Scientist: The target is an MmcQ-like protein from an unclassified Phycicoccus, possibly a single domain of it.

Target sequence: MTGIEDVLRLGTELERSYPVHVRGRLKFRVGQIVYVAFSLDETIMGFAFPRDERAALVAGDPHTFSMPSASDLRFNWVHANLAALDPSEARELVVDAWRMVVPQKVSRAYDLTHPDGPG

Starting nanobody: QVQLVETGGGLVQPGGSLRLSCAASGFLSRRTGMGWARQVPGKGLEWVSYITRNGYADYQDSVKGRFTISRDNAKSTVYLQMNSLKPEDTAVYYCATARPGRWRSGYFDSWGQGTQVTVSS

Structure prediction before any mutation:
């Protein structure tokens, strides 16, 4: 499926990141923290995003982004429709979600080997 | 690389109006919007307003109802209509781009050179 294959490698290769399946849903974790999760049909990607900023993200492009379920509103979490993303956009969202769950030292080391610096 | 050029600043009396323009040239991704931040004397930079490529407009609370942001996609130009100006609106206004959803936190990627707006009797 477009989009999910473009981010699977990141879920395996980003430092401290590993993929798992929970009740059939693919997730990416650092330690015990899930920072990306896919719907069962792999059409929706949930990802870590600052909750204070997600309403603006959704309002700015509601075809692509949506609010999480009521039970997840307390978390730094938001949803994207994978079909509406280009592969490079999806990878940026995954890397930014991962930055939220690793130490700054790890995030900065990634920046040194990937010249598209932090946004 | 994007280049942003602001125009339209000046001196105006309280209650007056100004219209700022920002012309963009160079590379912009399809999701990149444009907006405005300002440097108020004695304070840091603060975001003012932002408009996305699909036309969603957002404003900081202190300017809602007085300022209107708009865009002309054919000219790659964004406008800020500033009405009912107050002395506290005095600042250098910068046109800027941000990643989606990140303008309220002030994480702007690119900036123009700025244009002075002075509101004084």
């Amino acid at each position: 499926m477009t989009g999910i294959e473009d981010v699977l490698r990141l879920g395996t290769e980003l430092e401290r990141s590993y993929p798992v399946h929970v009740r059939g849903r693919l997730k990416f974790r650092v330690g015990q923290i899930v920072y990306v999760a896919f719907s069962l049909d792999e059409t929706i990607m949930g990802f870590a995003f600052p909750r204070d900023e997600r309403a603006a993200l959704v309002a700015g492009d509601p075809h692509t982004f949506s609010m999480p379920s009521a039970s997840d509103l307390r978390f730094n979490w938001v949803h994207a429709n994978l079909a509406a993303l280009d592969p490079s956009e999806a990878r940026e969202l995954v890397v930014d979600a991962w930055r939220m769950v690793v130490p700054q030292k790890v995030s900065r080391a990634y920046d040194l080997t990937h010249p598209d610096g932090p946004g | 690389q994007v280049q942003l050029v602001e125009t339209g600043g000046g001196l105006v009396q309280p209650g007056g109006s100004l219209r700022l323009s920002c012309a963009a040239s160079g590379f912009l991704s399809r999701r990149t919007g444009m907006g405005w931040a300002r440097q108020v004397p004695g304070k840091g930079l603060e975001w003012v307003s932002y408009i996305t490529r699909n036309g969603y407009a957002d404003y900081q609370d202190s300017v809602k109802g007085r300022f209107t942001i708009s865009r002309d996609n054919a000219k790659s130009t964004v406008y800020l209509q500033m009405n009912s100006l107050k002395p506290e609106d005095t600042a250098v206004y910068y046109c800027a781009t941000a990643r989606p959803g990140r303008w309220r936190s002030g994480y702007f990627d690119s900036w123009g050179q700025g244009t002075q707006v002075t509101v004084s009797s």

Colleague: Every structure and binding effect here is predicted by computer rather than measured.

Scientist: What is the expected affinity change for the T52V variant, numbering sequentially along the chain?

Colleague: An increase, so it becomes the running best. In CDR2, Thr52 rests against the target's Gly60, while valine only grazes it. The pose shifts: binder Arg31 gains target Phe65, Tyr50 meets target Ala56, and Asn54 hydrogen-bonds to the target's Ala59 backbone. Binder Tyr56 leaves target Gly60, and both Arg30 and Arg31 lose hydrogen bonds to the target's Ala84 backbone. The benefit may lie in this repositioning.

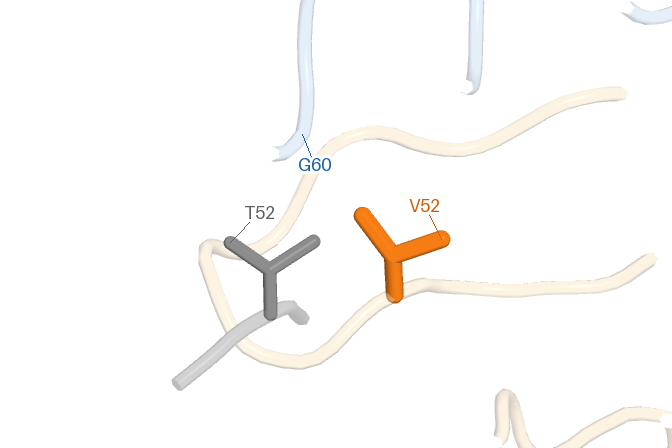
T52V beside target Gly60, with the old side chain gray, the new one orange and target residues blue. Only one of the repeated predictions is pictured each time, with dashes for its possible hydrogen bonds; the text follows the consensus of the predictions, so the two can differ.

Scientist: Is W103F+Y107D a predicted upgrade over the running best?

Colleague: Yes, and both CDR3 mutations are carried forward. Phe103 keeps tryptophan's backbone hydrogen bond to target Glu53. Asp107 gives up tyrosine's faint touch on target Gln104, and binder Arg99 loses a salt bridge to target Glu92. These contacts don't explain the gain, and neither mutation can be credited alone.

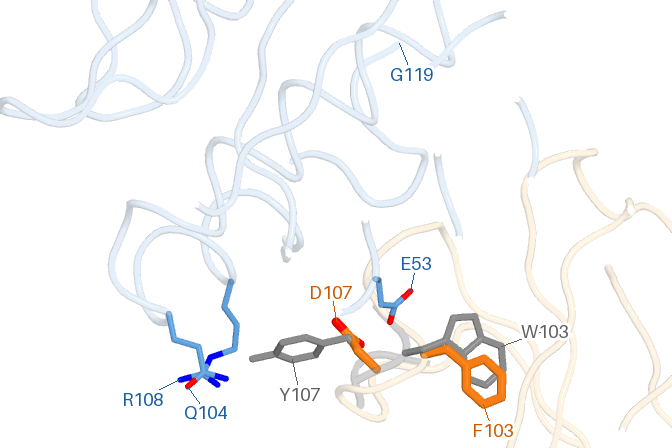
W103F+Y107D with target Glu53, Gln104, Arg108 and Gly119.

Scientist: After R31Y, does predicted binding go down?

Colleague: Yes, sharply. Arg31 in CDR1 forms salt bridges with the target's Asp61 and Glu89 and lies against Phe65 and Glu89. Tyrosine keeps that packing and adds target Leu93, but forms neither bridge. An uncharged ring is probably a poor trade between two acids.

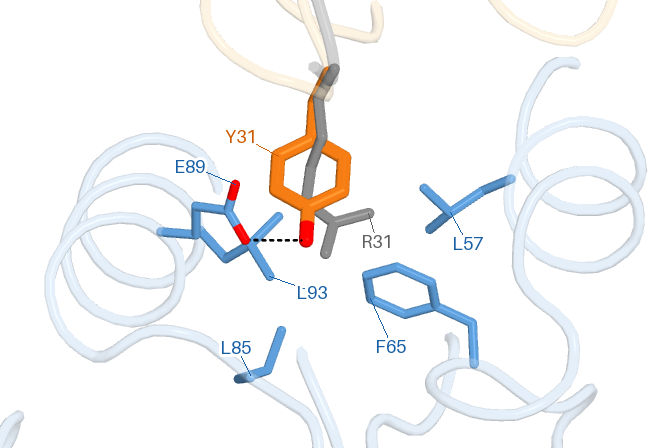
R31Y, with the old binder laid onto the new pose, near target Leu57, Phe65, Leu85, Glu89 and Leu93.

Scientist: What affinity change is expected for G33L?

Colleague: An increase, and it joins the running best. Gly33 in CDR1 has no lasting contact, and leucine just brushes target Glu53. That is too little to explain the gain, though leucine might support the neighboring binder loops.

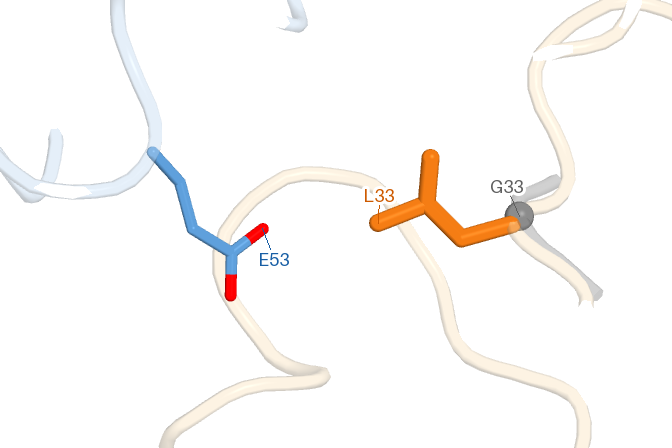
G33L beside target Glu53.

Scientist: Does Y50F+N54Y improve on the running best in the predictions?

Colleague: No, it's a large downgrade, with no reliable pose. In the running best's CDR2, Tyr50 sits against target Glu53 and Ala56, and Asn54 hydrogen-bonds to the target's Ala59 backbone. One mutation removes a hydroxyl and the other replaces a small amide with a bulky ring. Either could be responsible.

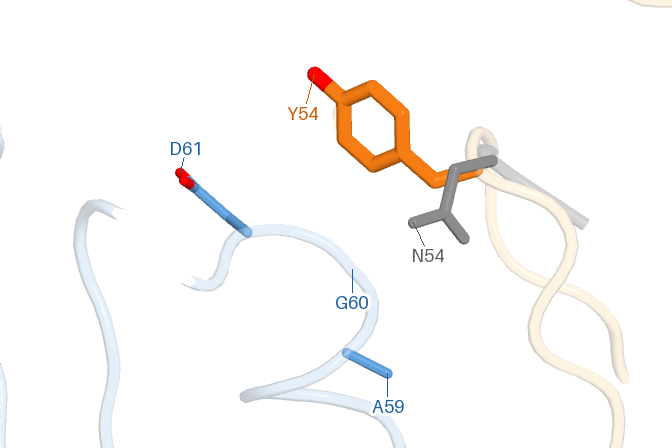
N54Y, with the variant laid onto the earlier design's pose, near target Ala59, Gly60 and Asp61.

Scientist: With L33H, does modelled binding drop?

Colleague: Yes, it drops. Histidine grazes target Glu53 as leucine does, and lightly touches Ala56 too. Those contacts don't account for the loss, but a flat, polar ring may fit among the binder's loops less well than leucine.

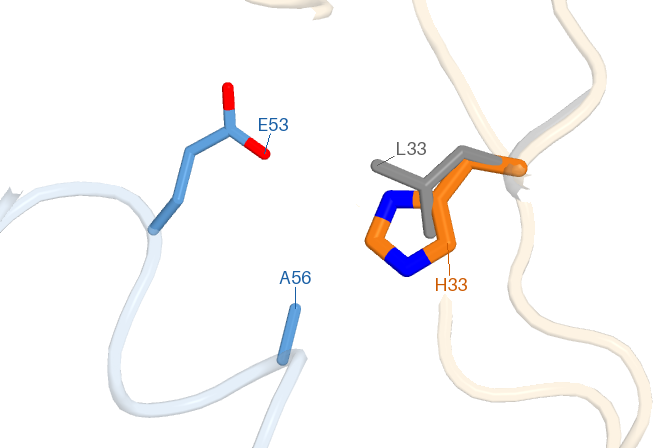
L33H beside target Glu53 and Ala56.

Scientist: What is the expected affinity change for L33V+G101L?

Colleague: A large decrease, and the binder can't be placed with confidence. Valine shortens the side chain that skims target Glu53. Gly101 in CDR3 hydrogen-bonds to that same glutamate through its backbone, and leucine could crowd such a close approach. The two effects can't be separated.

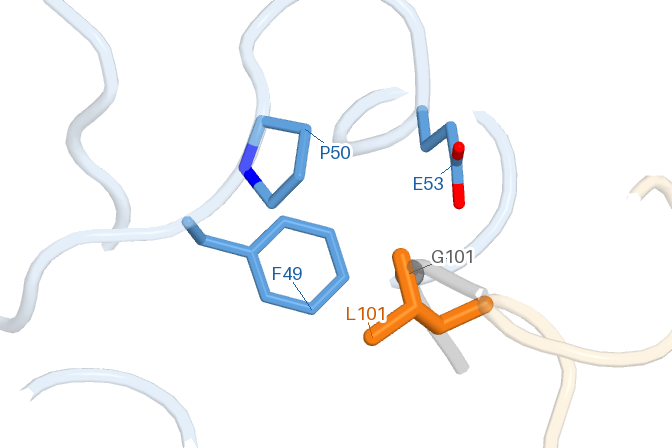
G101L near target Phe49, Pro50 and Glu53.

Scientist: Is G101A+F103L a computed upgrade?

Colleague: No, it's a steep downgrade, again without a dependable pose. In the running best, both CDR3 positions bond to target Glu53 through the backbone. Alanine and leucine retain the necessary atoms, so a change in loop shape is a plausible cause, from either mutation or both.

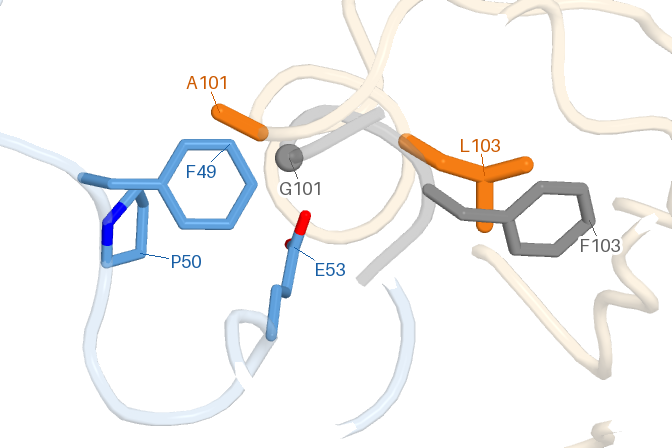
G101A+F103L near target Phe49, Pro50 and Glu53.

Scientist: Does predicted binding fall after R31G+F103V?

Colleague: Yes, a long way. Glycine gives up Arg31's salt bridges to target Asp61 and Glu89 and its packing on Phe65, while Val103 keeps the backbone bond to target Glu53. Binder Tyr50 also loses target Glu53, and Pro100 loses target Phe49. Removing arginine fits the R31Y result, although valine may contribute.

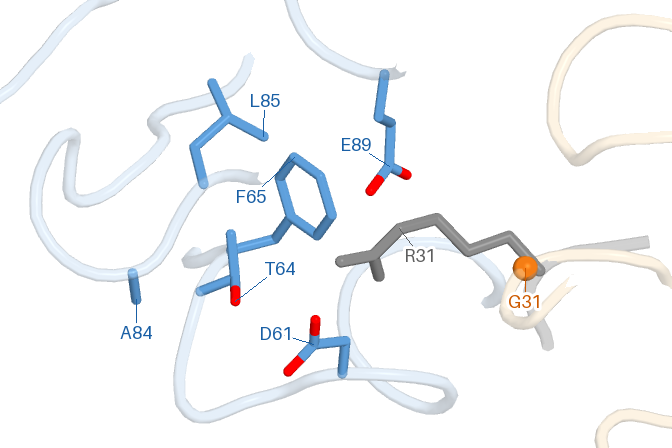
R31G near target Asp61, Thr64, Phe65, Ala84, Leu85 and Glu89.

Scientist: How is affinity expected to change with Y50F+Y56K?

Colleague: It decreases greatly, and the pose is uncertain. Tyr56 in CDR2 normally covers the target's Ala55, Ala56 and Ala59, a nonpolar helix face that should suit a ring better than a charged lysine. Binder Tyr50, against target Glu53 and Ala56, also loses its hydroxyl. Both poor pairings of CDR2 mutations include Y50F, but neither isolates it.

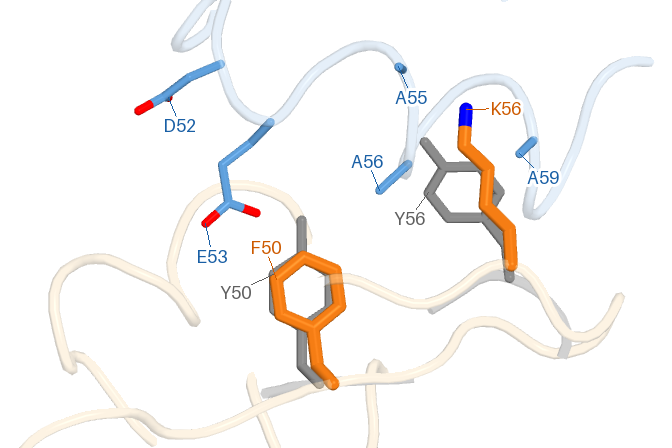
Y50F+Y56K near target Asp52, Glu53, Ala55, Ala56 and Ala59.

Scientist: Is R104Y predicted to be an upgrade for binding?

Colleague: No, it's a downgrade. At this CDR3 position, arginine and tyrosine both lie against target Asp52 and Glu53 and make a backbone hydrogen bond to Glu53. With the contacts unchanged, the likely loss is a general attraction between the positive charge and those acids.

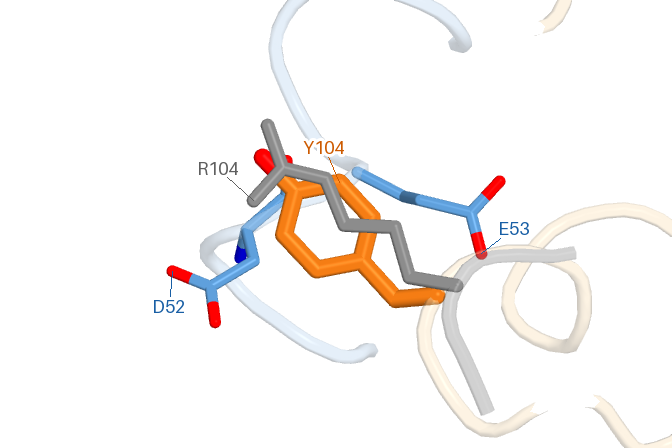
R104Y beside target Asp52 and Glu53.

Scientist: And after R31K, does computed binding go down?

Colleague: Yes, though less than with tyrosine. Lysine keeps the salt bridges to target Asp61 and Glu89 and packs against both, but loses arginine's contact with Phe65. Binder Arg99 gains packing on target Glu92, while Pro100 leaves target Phe49. Charge seems to do much of the job, with arginine's broad, flat tip adding a better fit.

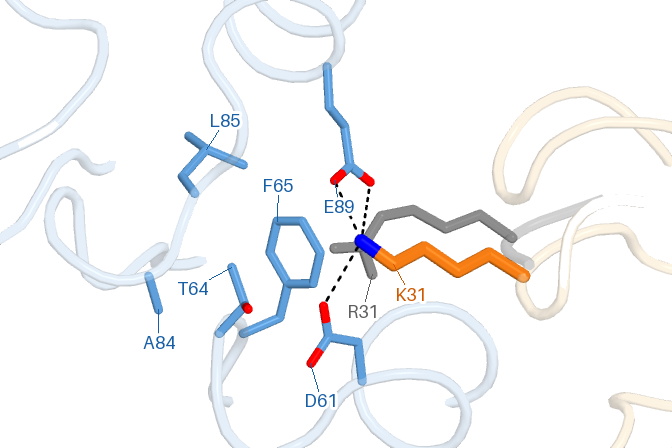
R31K near target Asp61, Thr64, Phe65, Ala84, Leu85 and Glu89.

Scientist: What is the expected affinity change for P100L?

Colleague: A large decrease. Pro100 in CDR3 nestles against target Phe49 and Leu57. Leucine keeps Leu57 but trades Phe49 for Ala56, and binder Arg104 gains a hydrogen bond to the target's Asp52 backbone. Being hydrophobic appears insufficient here. Proline probably both fits the aromatic ring and braces the loop.

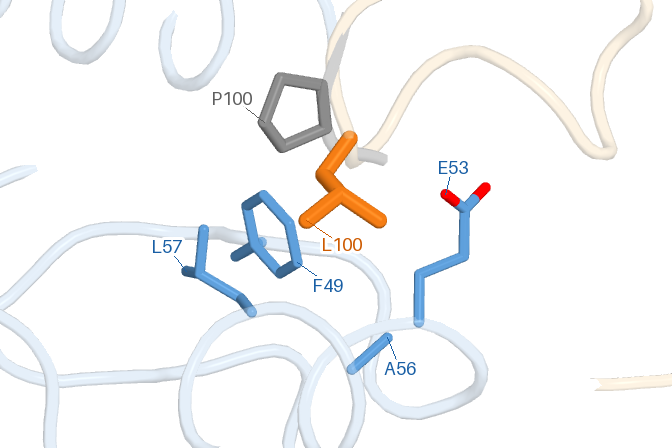
P100L near target Phe49, Glu53, Ala56 and Leu57.

Scientist: Does R31G+G101D beat the running best in modelled binding?

Colleague: No, it's a major downgrade, with no trustworthy pose. The binder loses the arginine that bridges target Asp61 and Glu89, and gains an acid where its backbone meets target Glu53. Lost attraction and new repulsion are both plausible.

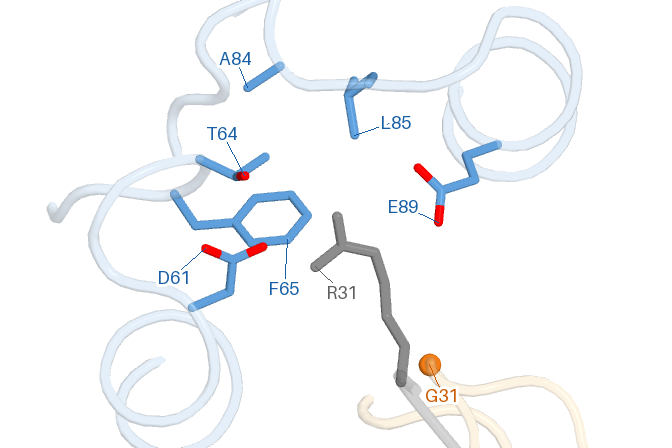
R31G, with the variant laid onto the earlier design's pose, near target Asp61, Thr64, Phe65, Ala84, Leu85 and Glu89.

Scientist: Does predicted binding decline with G101R?

Colleague: Yes, heavily. Arginine keeps glycine's backbone bond to target Glu53, adds hydrogen bonds to the target's Ala48 and Asp96 backbones, and packs against Phe49, Pro50 and Asp96. Binder Val52 and Asn54 also settle against target Ala59. However, binder Arg99 loses its salt bridge to target Asp96, Arg31 its packing on target Glu89, and Tyr50 its contact with target Glu53. A side chain here seems to displace more valuable interactions, consistent with the poor results whenever Gly101 is replaced.

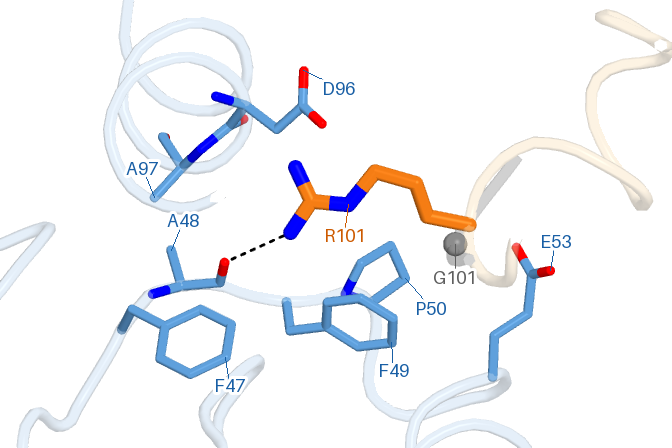
G101R near target Phe47, Ala48, Phe49, Pro50, Glu53, Asp96 and Ala97.

Scientist: What change in affinity is expected from V52T?

Colleague: None to speak of, so valine stays. In the running best Val52 rests on target Ala56, while the restored threonine rests on Gly60. Valine's earlier advantage may depend on the surrounding sequence, since these similarly shaped residues now serve about equally well.

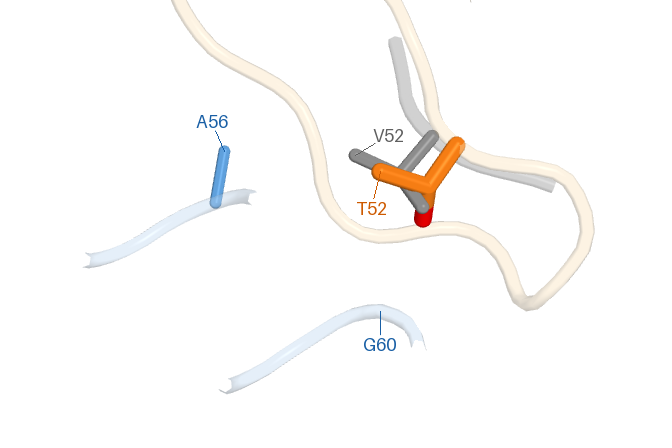
V52T beside target Ala56 and Gly60.

Scientist: Is Y50W a predicted upgrade?

Colleague: No, it's a large downgrade. Tryptophan keeps tyrosine's contact with target Ala56 but loses Glu53. Binder Phe103 also loses its backbone bond to target Glu53, Tyr56 leaves target Ala55, and Arg31 stops packing on target Glu89. The bigger ring probably unsettles the fit across all three CDRs.

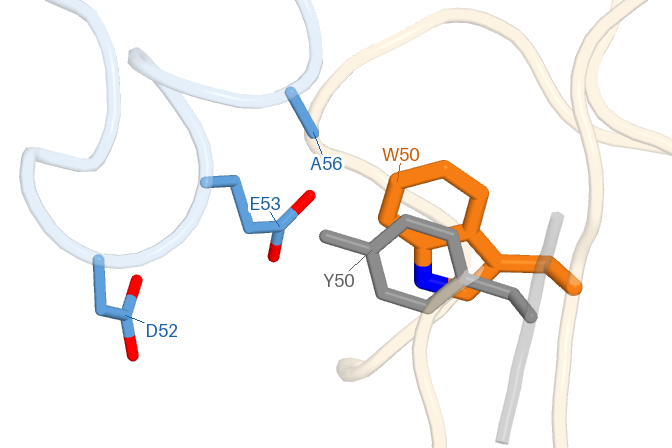
Y50W near target Asp52, Glu53 and Ala56.

Scientist: After G101D+R102F, does modelled binding weaken?

Colleague: Yes, greatly, and no convincing pose emerges. In the running best, both CDR3 backbones bond to target Glu53, and Arg102 forms a salt bridge with target Asp96, despite sitting near the target's positive Arg99. Adding an acid and removing a positive charge should both suit this largely acidic surface poorly, but their shares are unknown.

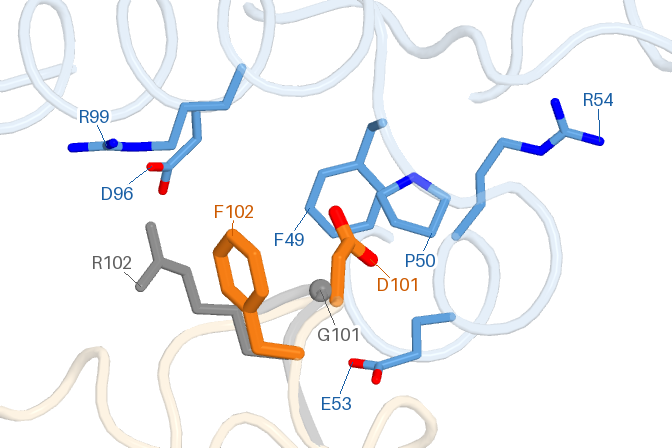
G101D+R102F, with the variant laid onto the earlier design's pose, near target Phe49, Pro50, Glu53, Arg54, Asp96 and Arg99.

Scientist: What is the expected affinity change for L33P?

Colleague: A decrease. Proline, like leucine, only skims target Glu53, so the contacts offer no explanation. Leucine outperforms glycine, histidine and proline here, perhaps because it fills space within the binder better.

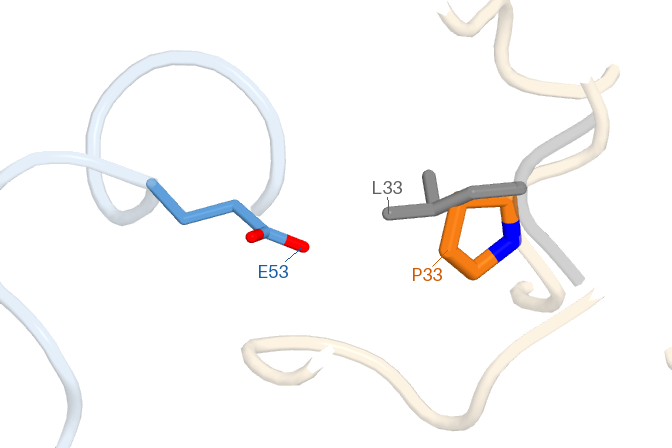
L33P beside target Glu53.

Scientist: Which design is best overall?

Colleague: The one carrying G33L+T52V+W103F+Y107D. It is predicted to bind far better than the starting nanobody, and its modelled interface is a confident one.

Final sequence: QVQLVETGGGLVQPGGSLRLSCAASGFLSRRTLMGWARQVPGKGLEWVSYIVRNGYADYQDSVKGRFTISRDNAKSTVYLQMNSLKPEDTAVYYCATARPGRFRSGDFDSWGQGTQVTVSS

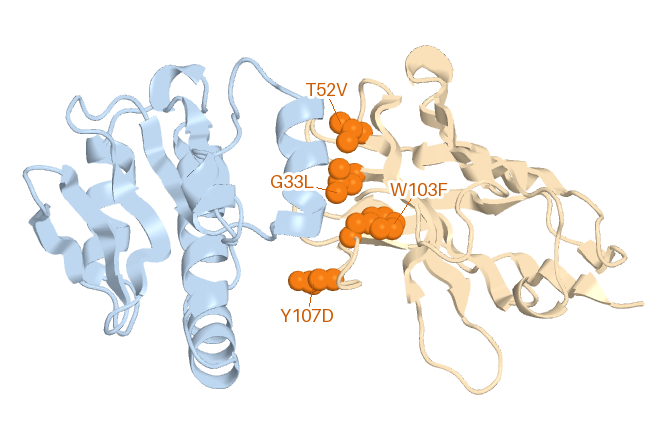
The whole final complex, with the target pale blue, the binder pale orange and side chains that differ from the start as orange spheres.

Scientist: So what does this target want from a binder?

Colleague: The predictions favor positive charges facing its acids. Binder Arg31 bridges target Asp61 and Glu89 while touching Phe65, and lysine only partly substitutes. In the final model, binder Arg99 pairs with target Glu92 and Asp96, Arg102 also pairs with Asp96, and Arg104 lies against target Asp52 and Glu53.

They also favor a CDR3 that offers target Glu53 backbone hydrogen bonds from binder positions 101 through 104, with glycine at 101 and Pro100 against target Phe49 and Leu57. In CDR2, Tyr50 and Tyr56 cover the target's alanine-rich helix, Asn54 bonds to its backbone, and position 52 takes a small branched residue, valine or threonine. Leucine is preferred at binder position 33, despite its slight contact.

The changes to avoid, on these predictions, are removing the charge at binder position 31 or 104, enlarging Tyr50, replacing Pro100 and putting a side chain on Gly101, even one that makes new contacts.